Side-chain changes in a nanobody against an Hpt domain-containing protein

The target was an Hpt domain-containing protein from Micrococcaceae, and the sequence used may represent a single domain of it. The binding site was a mostly helical surface where hydrophobic side chains lay among charged and polar ones.

Target sequence: MPLVDATVLEELEDELAGSGLAQRFARDYTAMWDQRYTRLAAAVESQDRASALDAVISLKITSAMVGGLRLAKLAELLEAVIRRGDFGEGQLLMGRVAEDGGQTVSELQATYILEND

Starting nanobody (VHH): EVQLLESGGGEVQPGGSLRLSCAASGSTSGDVMMSWYRQAPGKQREWVSTIVLDESPYYAESVKGRFTISRDNAKNTLYLQMSSLRAEDTAVYYCARRFLDTGGGFTFYLYWGQGTLVTVKP

In silico complex, binder last:
Amino acid sequence: MPLVDATVLEELEDELAGSGLAQRFARDYTAMWDQRYTRLAAAVESQDRASALDAVISLKITSAMVGGLRLAKLAELLEAVIRRGDFGEGQLLMGRVAEDGGQTVSELQATYILEND
Amino acid sequence: EVQLLESGGGEVQPGGSLRLSCAASGSTSGDVMMSWYRQAPGKQREWVSTIVLDESPYYAESVKGRFTISRDNAKNTLYLQMSSLRAEDTAVYYCARRFLDTGGGFTFYLYWGQGTLVTVKP
């Protein structure tokens, strides 16, 4: 079962007059994945609540925007964990974030990016 | 309900500069994507620029290097700084803002402004 809901980006493209923005979002999301993940993981490991909240909220919103709704939901769970200061549970969730993020990136690459090589 | 008001349009000579503003009224919590579009008379609406959160902005090739999108979070205002204006930049410029509601799932809402006219004299 795919983690990416393709209708999200399809609806974005329709609402914004077919600008090609959906494909640009998908490309940039996949290019930025390692940086976003690394920033979040470092903040969780250092127990820096402010930096971790900033990073996880960014992950939640950008994942939702590309249709990665399972990853967005996982980020929402992690956000709540970070707000209550539970960095032990936060570190456990980071394994799931890495796994779902990798699959989300793979699905976006297969759908939106390989057509441009 | 959110209302968007563009301002800053007007007439300018080629090579000139303008700064457009898009102020939001009403509750705007959840704004995640802010864009500028433009539409010349008799033409299809054209995407110009988008900013997502505070990340690096996106630009159409026709405006890259000449236009700069930015936001002021304290004023809840989106800007488009236009430089080196050309006759082909003449259009009504529209602000569009996408709101994400996470309260019962991930639902997106899109709001448009009424537009502000930019005229670059030949």

All structures and outcomes here were predicted by a model, and none came from experiment. Residues are numbered sequentially along each chain, without an antibody numbering scheme. Each mutant was built on the current lead, initially the starting nanobody, and replaced it only if it ranked higher.

1. For this binder, M33I was predicted to be binding-neutral. Met33 in CDR1 had rested against the target's Phe25 and Met65, and isoleucine kept Met65 while trading Phe25 for Leu12. The binder's Thr102 also gained a hydrogen bond to target Glu76. One hydrophobic arrangement apparently served as well as the other, and the current lead stayed.

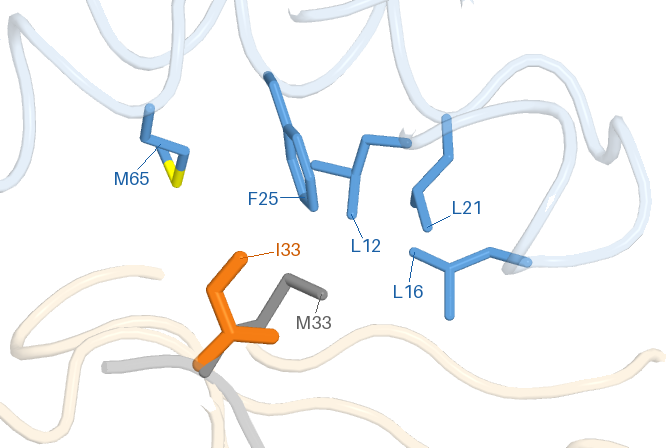
M33I, with the old side chain in gray, the new one in orange, and target Leu12, Phe25 and Met65 among the residues in blue. Each close-up shows one of several predicted models, with close polar atoms joined by dashes; only those that persist from model to model count as bonds in the text.

2. V52I/E55G/T102S had a neutral influence on predicted binding. In CDR2, Ile52 met the target's Phe25 and Met65 as valine had, while Gly55 gave up a salt bridge to Arg36 and a hydrogen bond to Ser58. Position 102 in CDR3 stayed at the margin. Those polar bonds may have been worth little, or other shifts may have offset their loss. None of these mutations was kept.

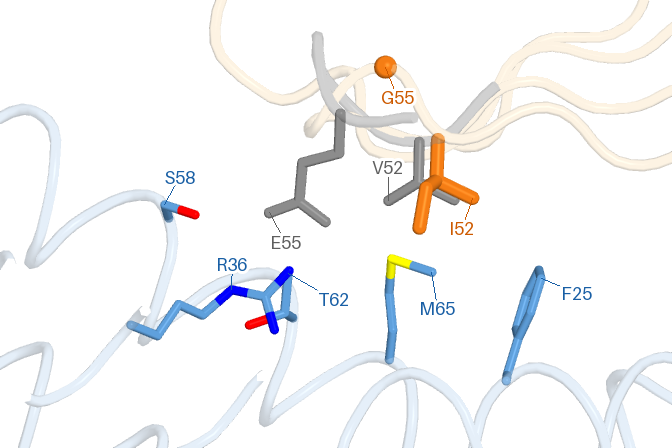
V52I and E55G beside target Phe25, Arg36, Ser58 and Met65.

3. For L100I, the computed result was unaltered binding. Both side chains at this CDR3 position leaned on the target's Ile61. They match in size and are similarly hydrophobic, so the contact seemed indifferent to where the chain branched. Leu100 stayed.

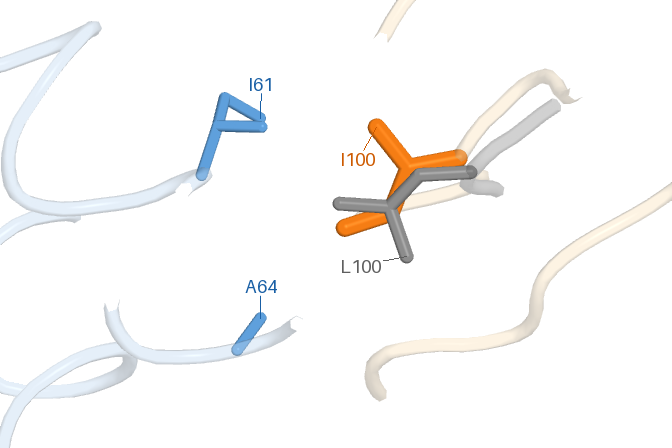
L100I beside target Ile61 and Ala64.

4. Predicted binding with L110I held. Leu110 in CDR3 had lain against the target's Glu15 and Leu16, whereas isoleucine only grazed Glu15. Meanwhile, the binder's Leu100 picked up target Ala64. Either the lost packing mattered little or this gain balanced it, and the current lead was unchanged.

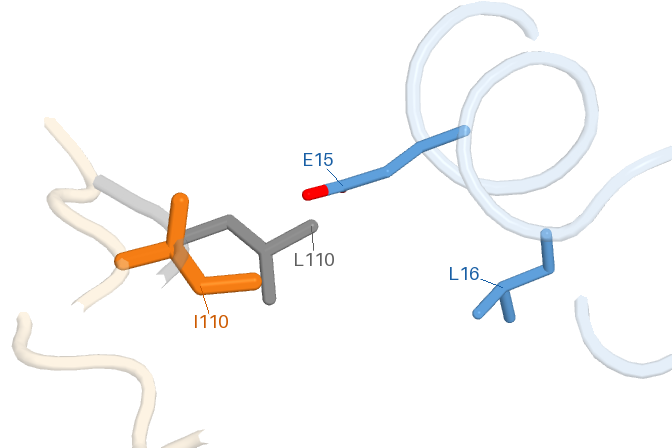
L110I near target Glu15 and Leu16.

5. For modelled binding to the target, M33T/T50S/F106N was very harmful. In the current lead, Met33 had contacted the target's Phe25 and Met65, Thr50 in CDR2 had met Leu21, and Phe106 in CDR3 had covered Lys60, Ala64, Ala72 and Lys73. The mutant could not be placed reliably and was discarded. Smaller, more polar side chains plausibly removed too much hydrophobic surface, though no single mutation could be blamed.

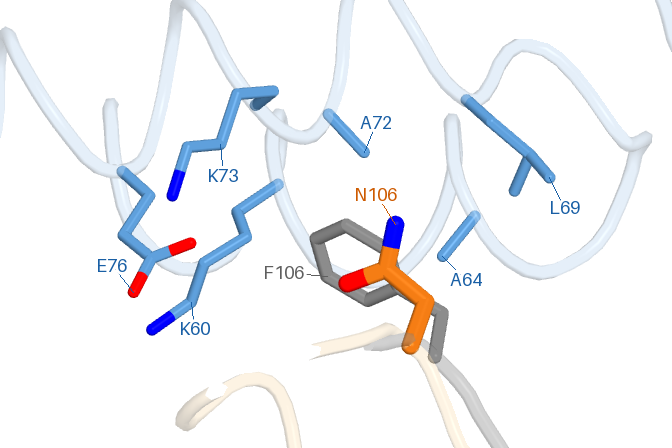
F106N with target Lys60, Ala64, Ala72 and Lys73.

6. In this binder, S56F boosted predicted binding. Ser56 in CDR2 had made no lasting contact, but phenylalanine reached the target's Phe25, Asp28 and Met32. The ring probably buried surface that serine was too short to cover. That apparently outweighed binder Met33 losing target Phe25, and binder Lys64 approaching the target's similarly charged Arg24. S56F was carried forward.

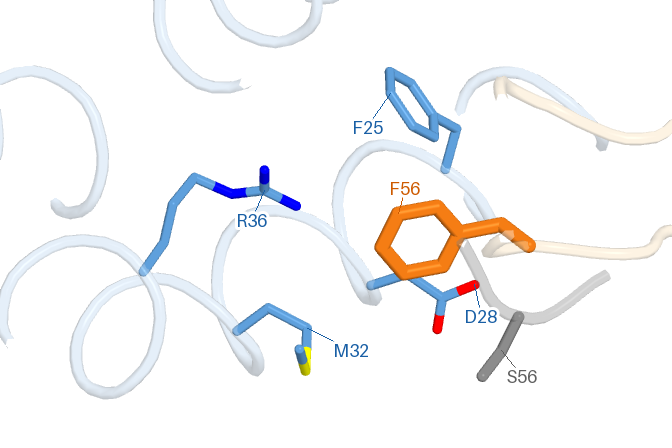
S56F near target Phe25, Asp28, Met32 and Arg36.

7. Y58H was predicted to hinder binding. Tyr58 in CDR2 had lain across the target's Leu21, Arg24, Phe25 and Asp28, with a hydrogen bond to Asp28. Histidine preserved that bond but lost Leu21, and the binder's Phe56 parted from target Phe25. The hydrogen bond alone therefore seemed insufficient without the larger, less polar ring. Tyrosine was retained.

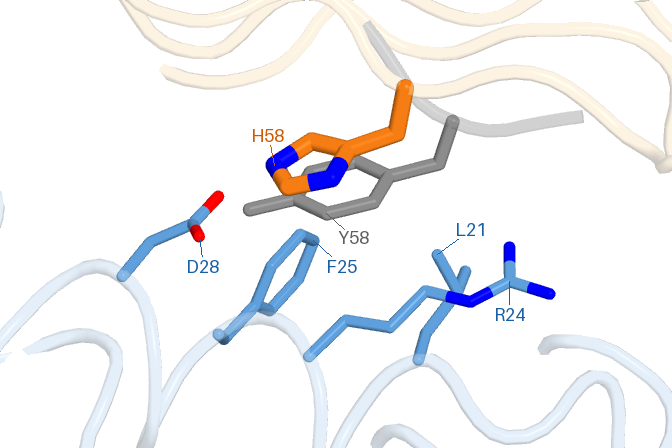
Y58H beside target Leu21, Arg24, Phe25 and Asp28.

8. L100D, within CDR3, disfavored modelled binding. Leucine's contact with the target's Ile61 disappeared, and aspartate found no stable partner. A short, charged side chain is costly to withdraw from water, which probably made it a poor neighbor for Ile61 where isoleucine had been acceptable. The mutation was dropped.

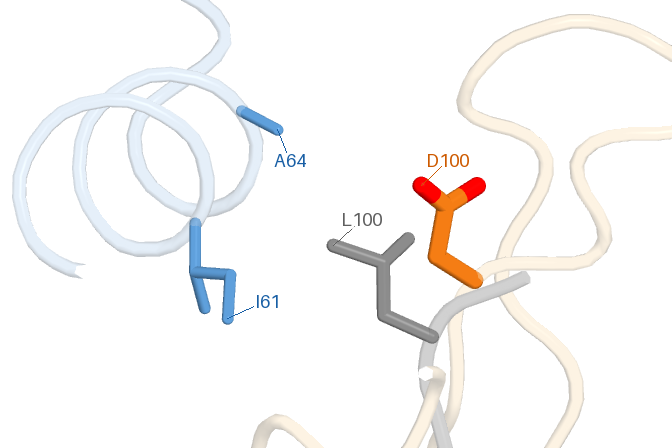
L100D near target Ile61 and Ala64.

9. Tighter binding was computed for D31P. Neither aspartate nor proline at this CDR1 position engaged the target consistently, although the binder's Glu55 gained a hydrogen bond to target Ser58. Proline restricts the backbone and may have steadied the loop, but direct contacts did not explain the result. D31P joined S56F in the current lead.

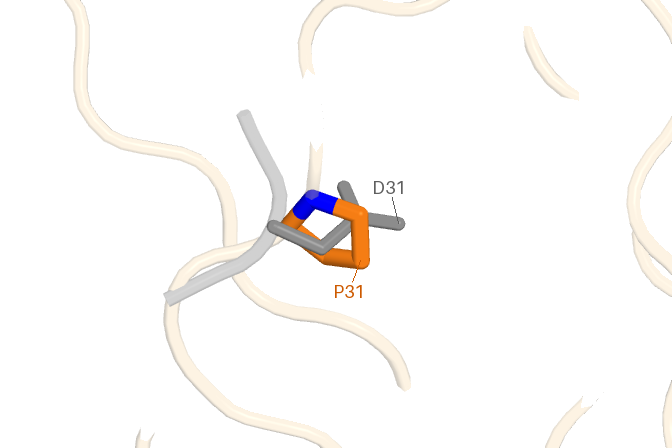
D31P, with no target residue near enough to be drawn.

10. Predicted binding with V32T/E55G/F108L worsened. Thr32 in CDR1 kept valine's contact with the target's Ile61. Gly55 lost the bonds to target Arg36 and Ser58, though binder Asp54 took over the salt bridge. In CDR3, Phe108 had sat against target Ala64 and Met65, which leucine only brushed. Since E55G had appeared in a neutral mutant, the lost ring or the added polarity at position 32 seemed likelier causes, but neither was isolated. The set was not kept.

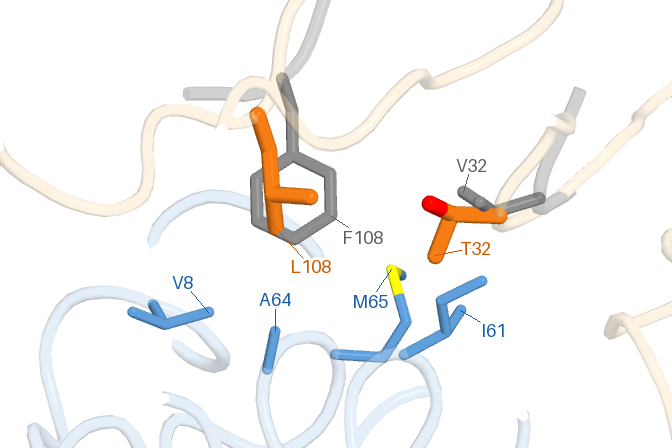
F108L and V32T with target Val8, Ile61, Ala64 and Met65.

11. For computed binding, M33S/Y58E/L110K was severely harmful. Met33 had contacted the target's Leu12 and Met65, Tyr58 had spanned the patch around Phe25 and Asp28, and Leu110 had skimmed Glu15. The mutant had no trustworthy bound arrangement, so its contacts were unknown. Lost hydrophobic surface and a negative charge near target Asp28 were plausible liabilities. The current lead remained.

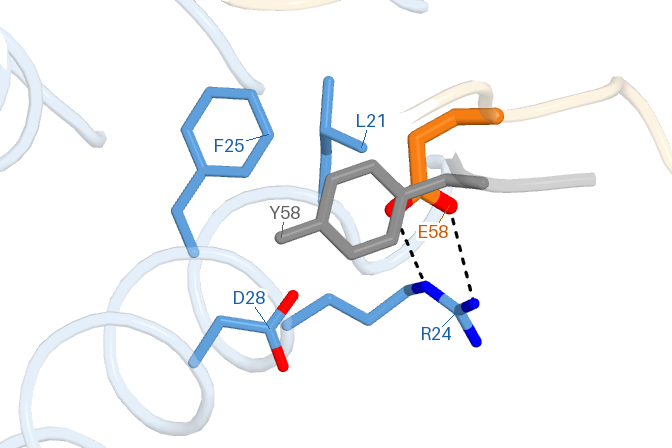
Y58E with target Leu21, Arg24, Phe25 and Asp28.

12. In this binder, F106Q reduced predicted binding. Phe106 had nestled among the target's Ala64, Leu69, Ala72 and Lys73, of which glutamine retained only Leu69. The binder's Leu100 and Thr102 also lost their respective target partners, Ile61 and Glu76. This suggested that the ring both covered a nonpolar patch and positioned the rest of CDR3. Phe106 stayed.

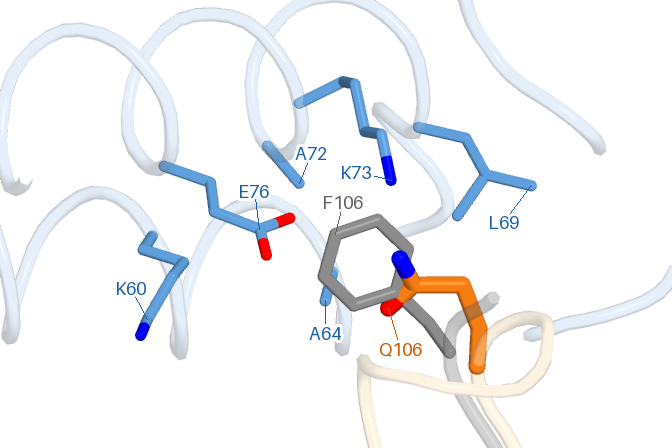
F106Q beside target Ala64, Leu69, Ala72 and Lys73.

13. V52M hindered binding in the prediction. Methionine touched the target's Phe25 and Met65 just as valine had, but its CDR2 neighbors suffered: Glu55 lost its bonds to target Arg36 and Ser58, and Phe56 left Phe25. The longer side chain may have crowded the loop away from the surface. It was not carried forward.

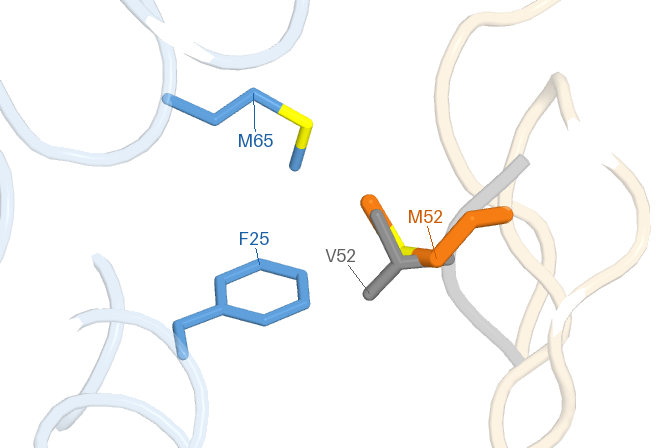
V52M near target Phe25 and Met65.

14. S35F/Y58V/F108I strongly disfavored predicted binding. Phe35 in CDR1 settled on the target's Leu16, which serine had scarcely reached. However, Val58 kept none of tyrosine's contacts, and Ile108 exchanged packing against target Ala64 and Met65 for glancing contact with Val8 and Ala64. The binder's Thr50, Val52 and Phe56 lost packing too. The added ring apparently could not make up for those removed, and may itself have been disruptive. The mutant was set aside.

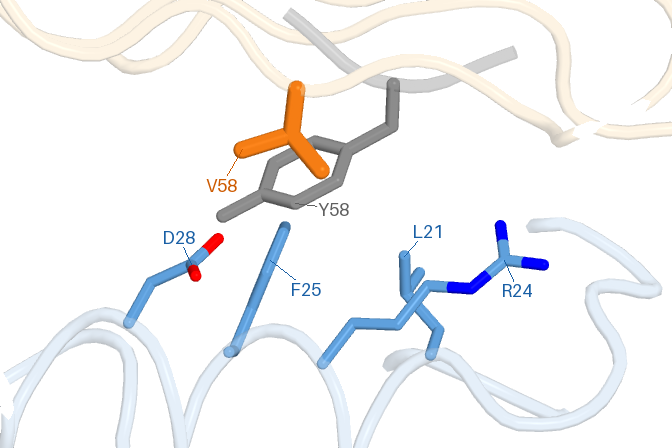
Y58V near target Leu21, Arg24, Phe25 and Asp28.

15. The computation for L100W gave weaker binding. Tryptophan abandoned leucine's partner, target Ile61, for Val8 and Met65, while the binder's Phe108 lost its hold on Met65. The bulky indole seemed to compete with a neighbor for the same surface. With the isoleucine and aspartate results, this pointed to a medium-sized hydrophobic residue here, and leucine was retained.

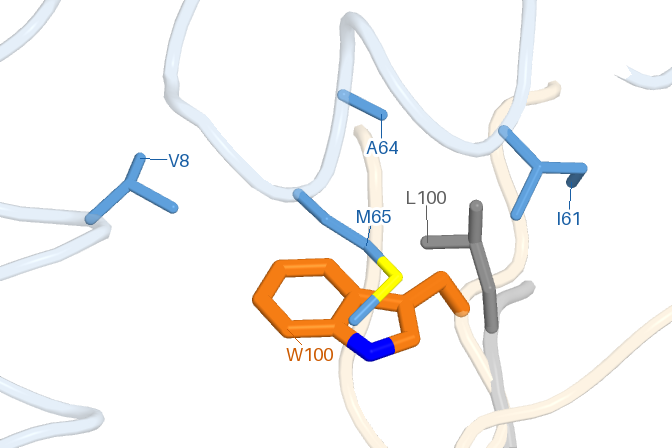
L100W with target Val8, Ile61, Ala64 and Met65.

16. Modelled binding with F106N worsened. Of the target patch that phenylalanine had covered, asparagine kept only a faint contact with Leu69. As with glutamine, binder Leu100 left target Ile61, and binder Thr102 lost its hydrogen bond to Glu76. The agreement between the amides supported a need for a large nonpolar side chain, and the current lead stood.

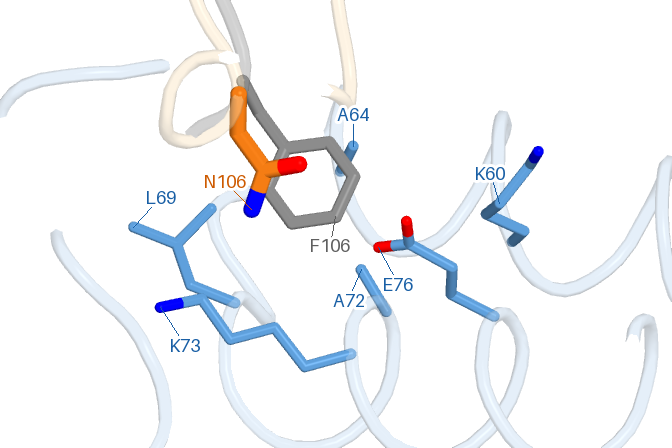
F106N near target Ala64, Leu69, Ala72 and Glu76.

17. For predicted binding to the target, V32Y was harmful. Tyrosine kept valine's contact with target Ile61 and added Met65, but the binder's Met33 and Phe108 both lost Met65. Much as with L100W, a larger residue appeared to win its new contact by displacing well-seated neighbors. Val32 stayed.

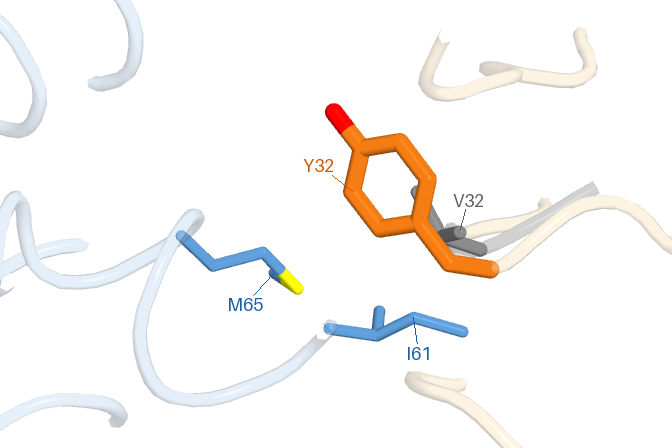
V32Y beside target Ile61 and Met65.

18. In this binder, F108G reduced computed binding. Removing the ring eliminated its packing against the target's Ala64 and Met65. Other CDR3 contacts rearranged: Leu100 reached target Met65, Phe106 exchanged Ala64 and Leu69 for Leu12, and Thr102 lost its bond to Glu76. An empty space and a more flexible backbone probably unsettled the loop. The mutation was dropped.

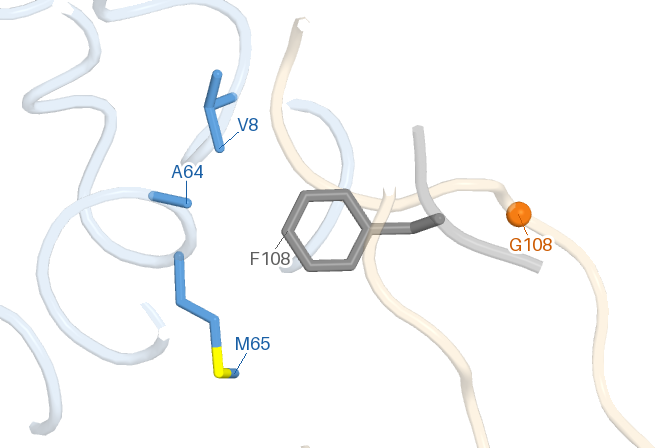
F108G near target Val8, Ala64 and Met65.

19. For this binder, M34L/V52I/P57I was predicted to help binding. Ile52 kept valine's contacts with the target's Phe25 and Met65, while positions 34 in CDR1 and 57 in CDR2 had no persistent target contact before or after. A backbone hydrogen bond between binder Tyr59 and target Arg24 was lost, so the contacts did not account for the gain. Internal packing or loop shape may have changed, but no mutation could be credited alone. All were carried forward.

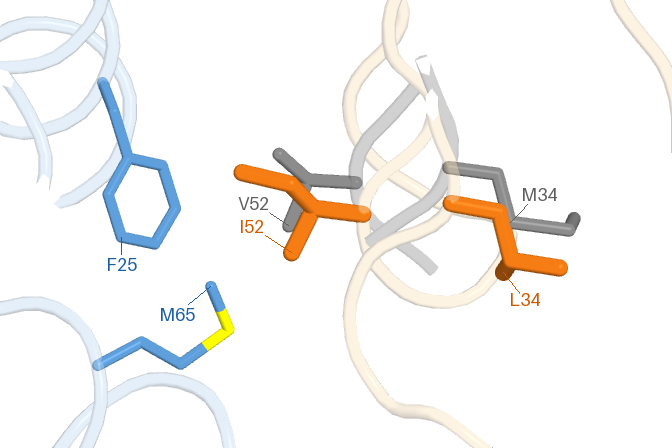
V52I and M34L with target Phe25 and Met65.

The best design overall carried D31P/M34L/V52I/S56F/P57I. It ranked far above the starting nanobody in predicted binding, and its interface was modelled with moderate confidence.

Final nanobody: EVQLLESGGGEVQPGGSLRLSCAASGSTSGPVMLSWYRQAPGKQREWVSTIILDEFIYYAESVKGRFTISRDNAKNTLYLQMSSLRAEDTAVYYCARRFLDTGGGFTFYLYWGQGTLVTVKP

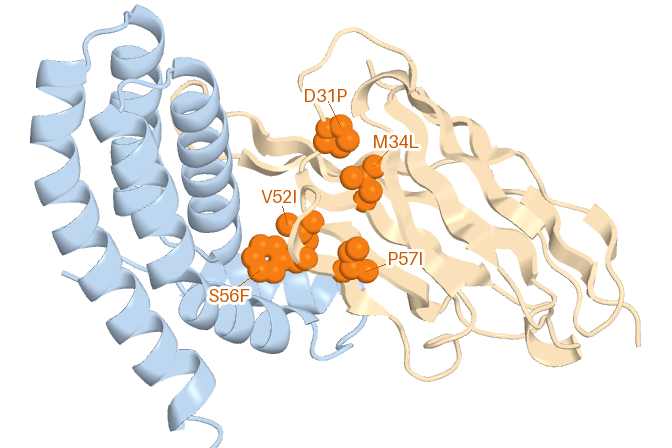
The whole final complex, with the target in pale blue, the binder in pale orange and the side chains that differ from the start as orange spheres.

Against this target, the predictions favored a largely hydrophobic interface carried by aromatic residues in CDR2 and CDR3. In CDR2, Phe56 and Tyr58 covered the target surface around Phe25 and Asp28, with tyrosine supplying both a broad ring and a hydrogen bond. In CDR3, Phe106 lay against target Ala64, Leu69, Ala72 and Lys73, and Phe108 against Ala64 and Met65.

Around the target's Ile61 and Met65, the predictions preferred nonpolar binder residues of modest size: valine at 32, methionine or isoleucine at 33, valine or isoleucine at 52, and leucine or isoleucine at 100. They also favored Pro31 and, as a set with Ile52, Leu34 and Ile57, possibly through effects on the binder's own shape. In the final model, binder Glu55, Arg98 and Thr102 made polar links to target Arg36, Glu15 and Glu76 respectively, although none was tested alone.

The predictions argued against replacing the aromatic residues at binder positions 58, 106 and 108 with smaller or more polar ones, and against aspartate at 100. They also disfavored long or bulky side chains at 32, 52 and 100, where a residue could touch the target and still cost its neighbors their contacts.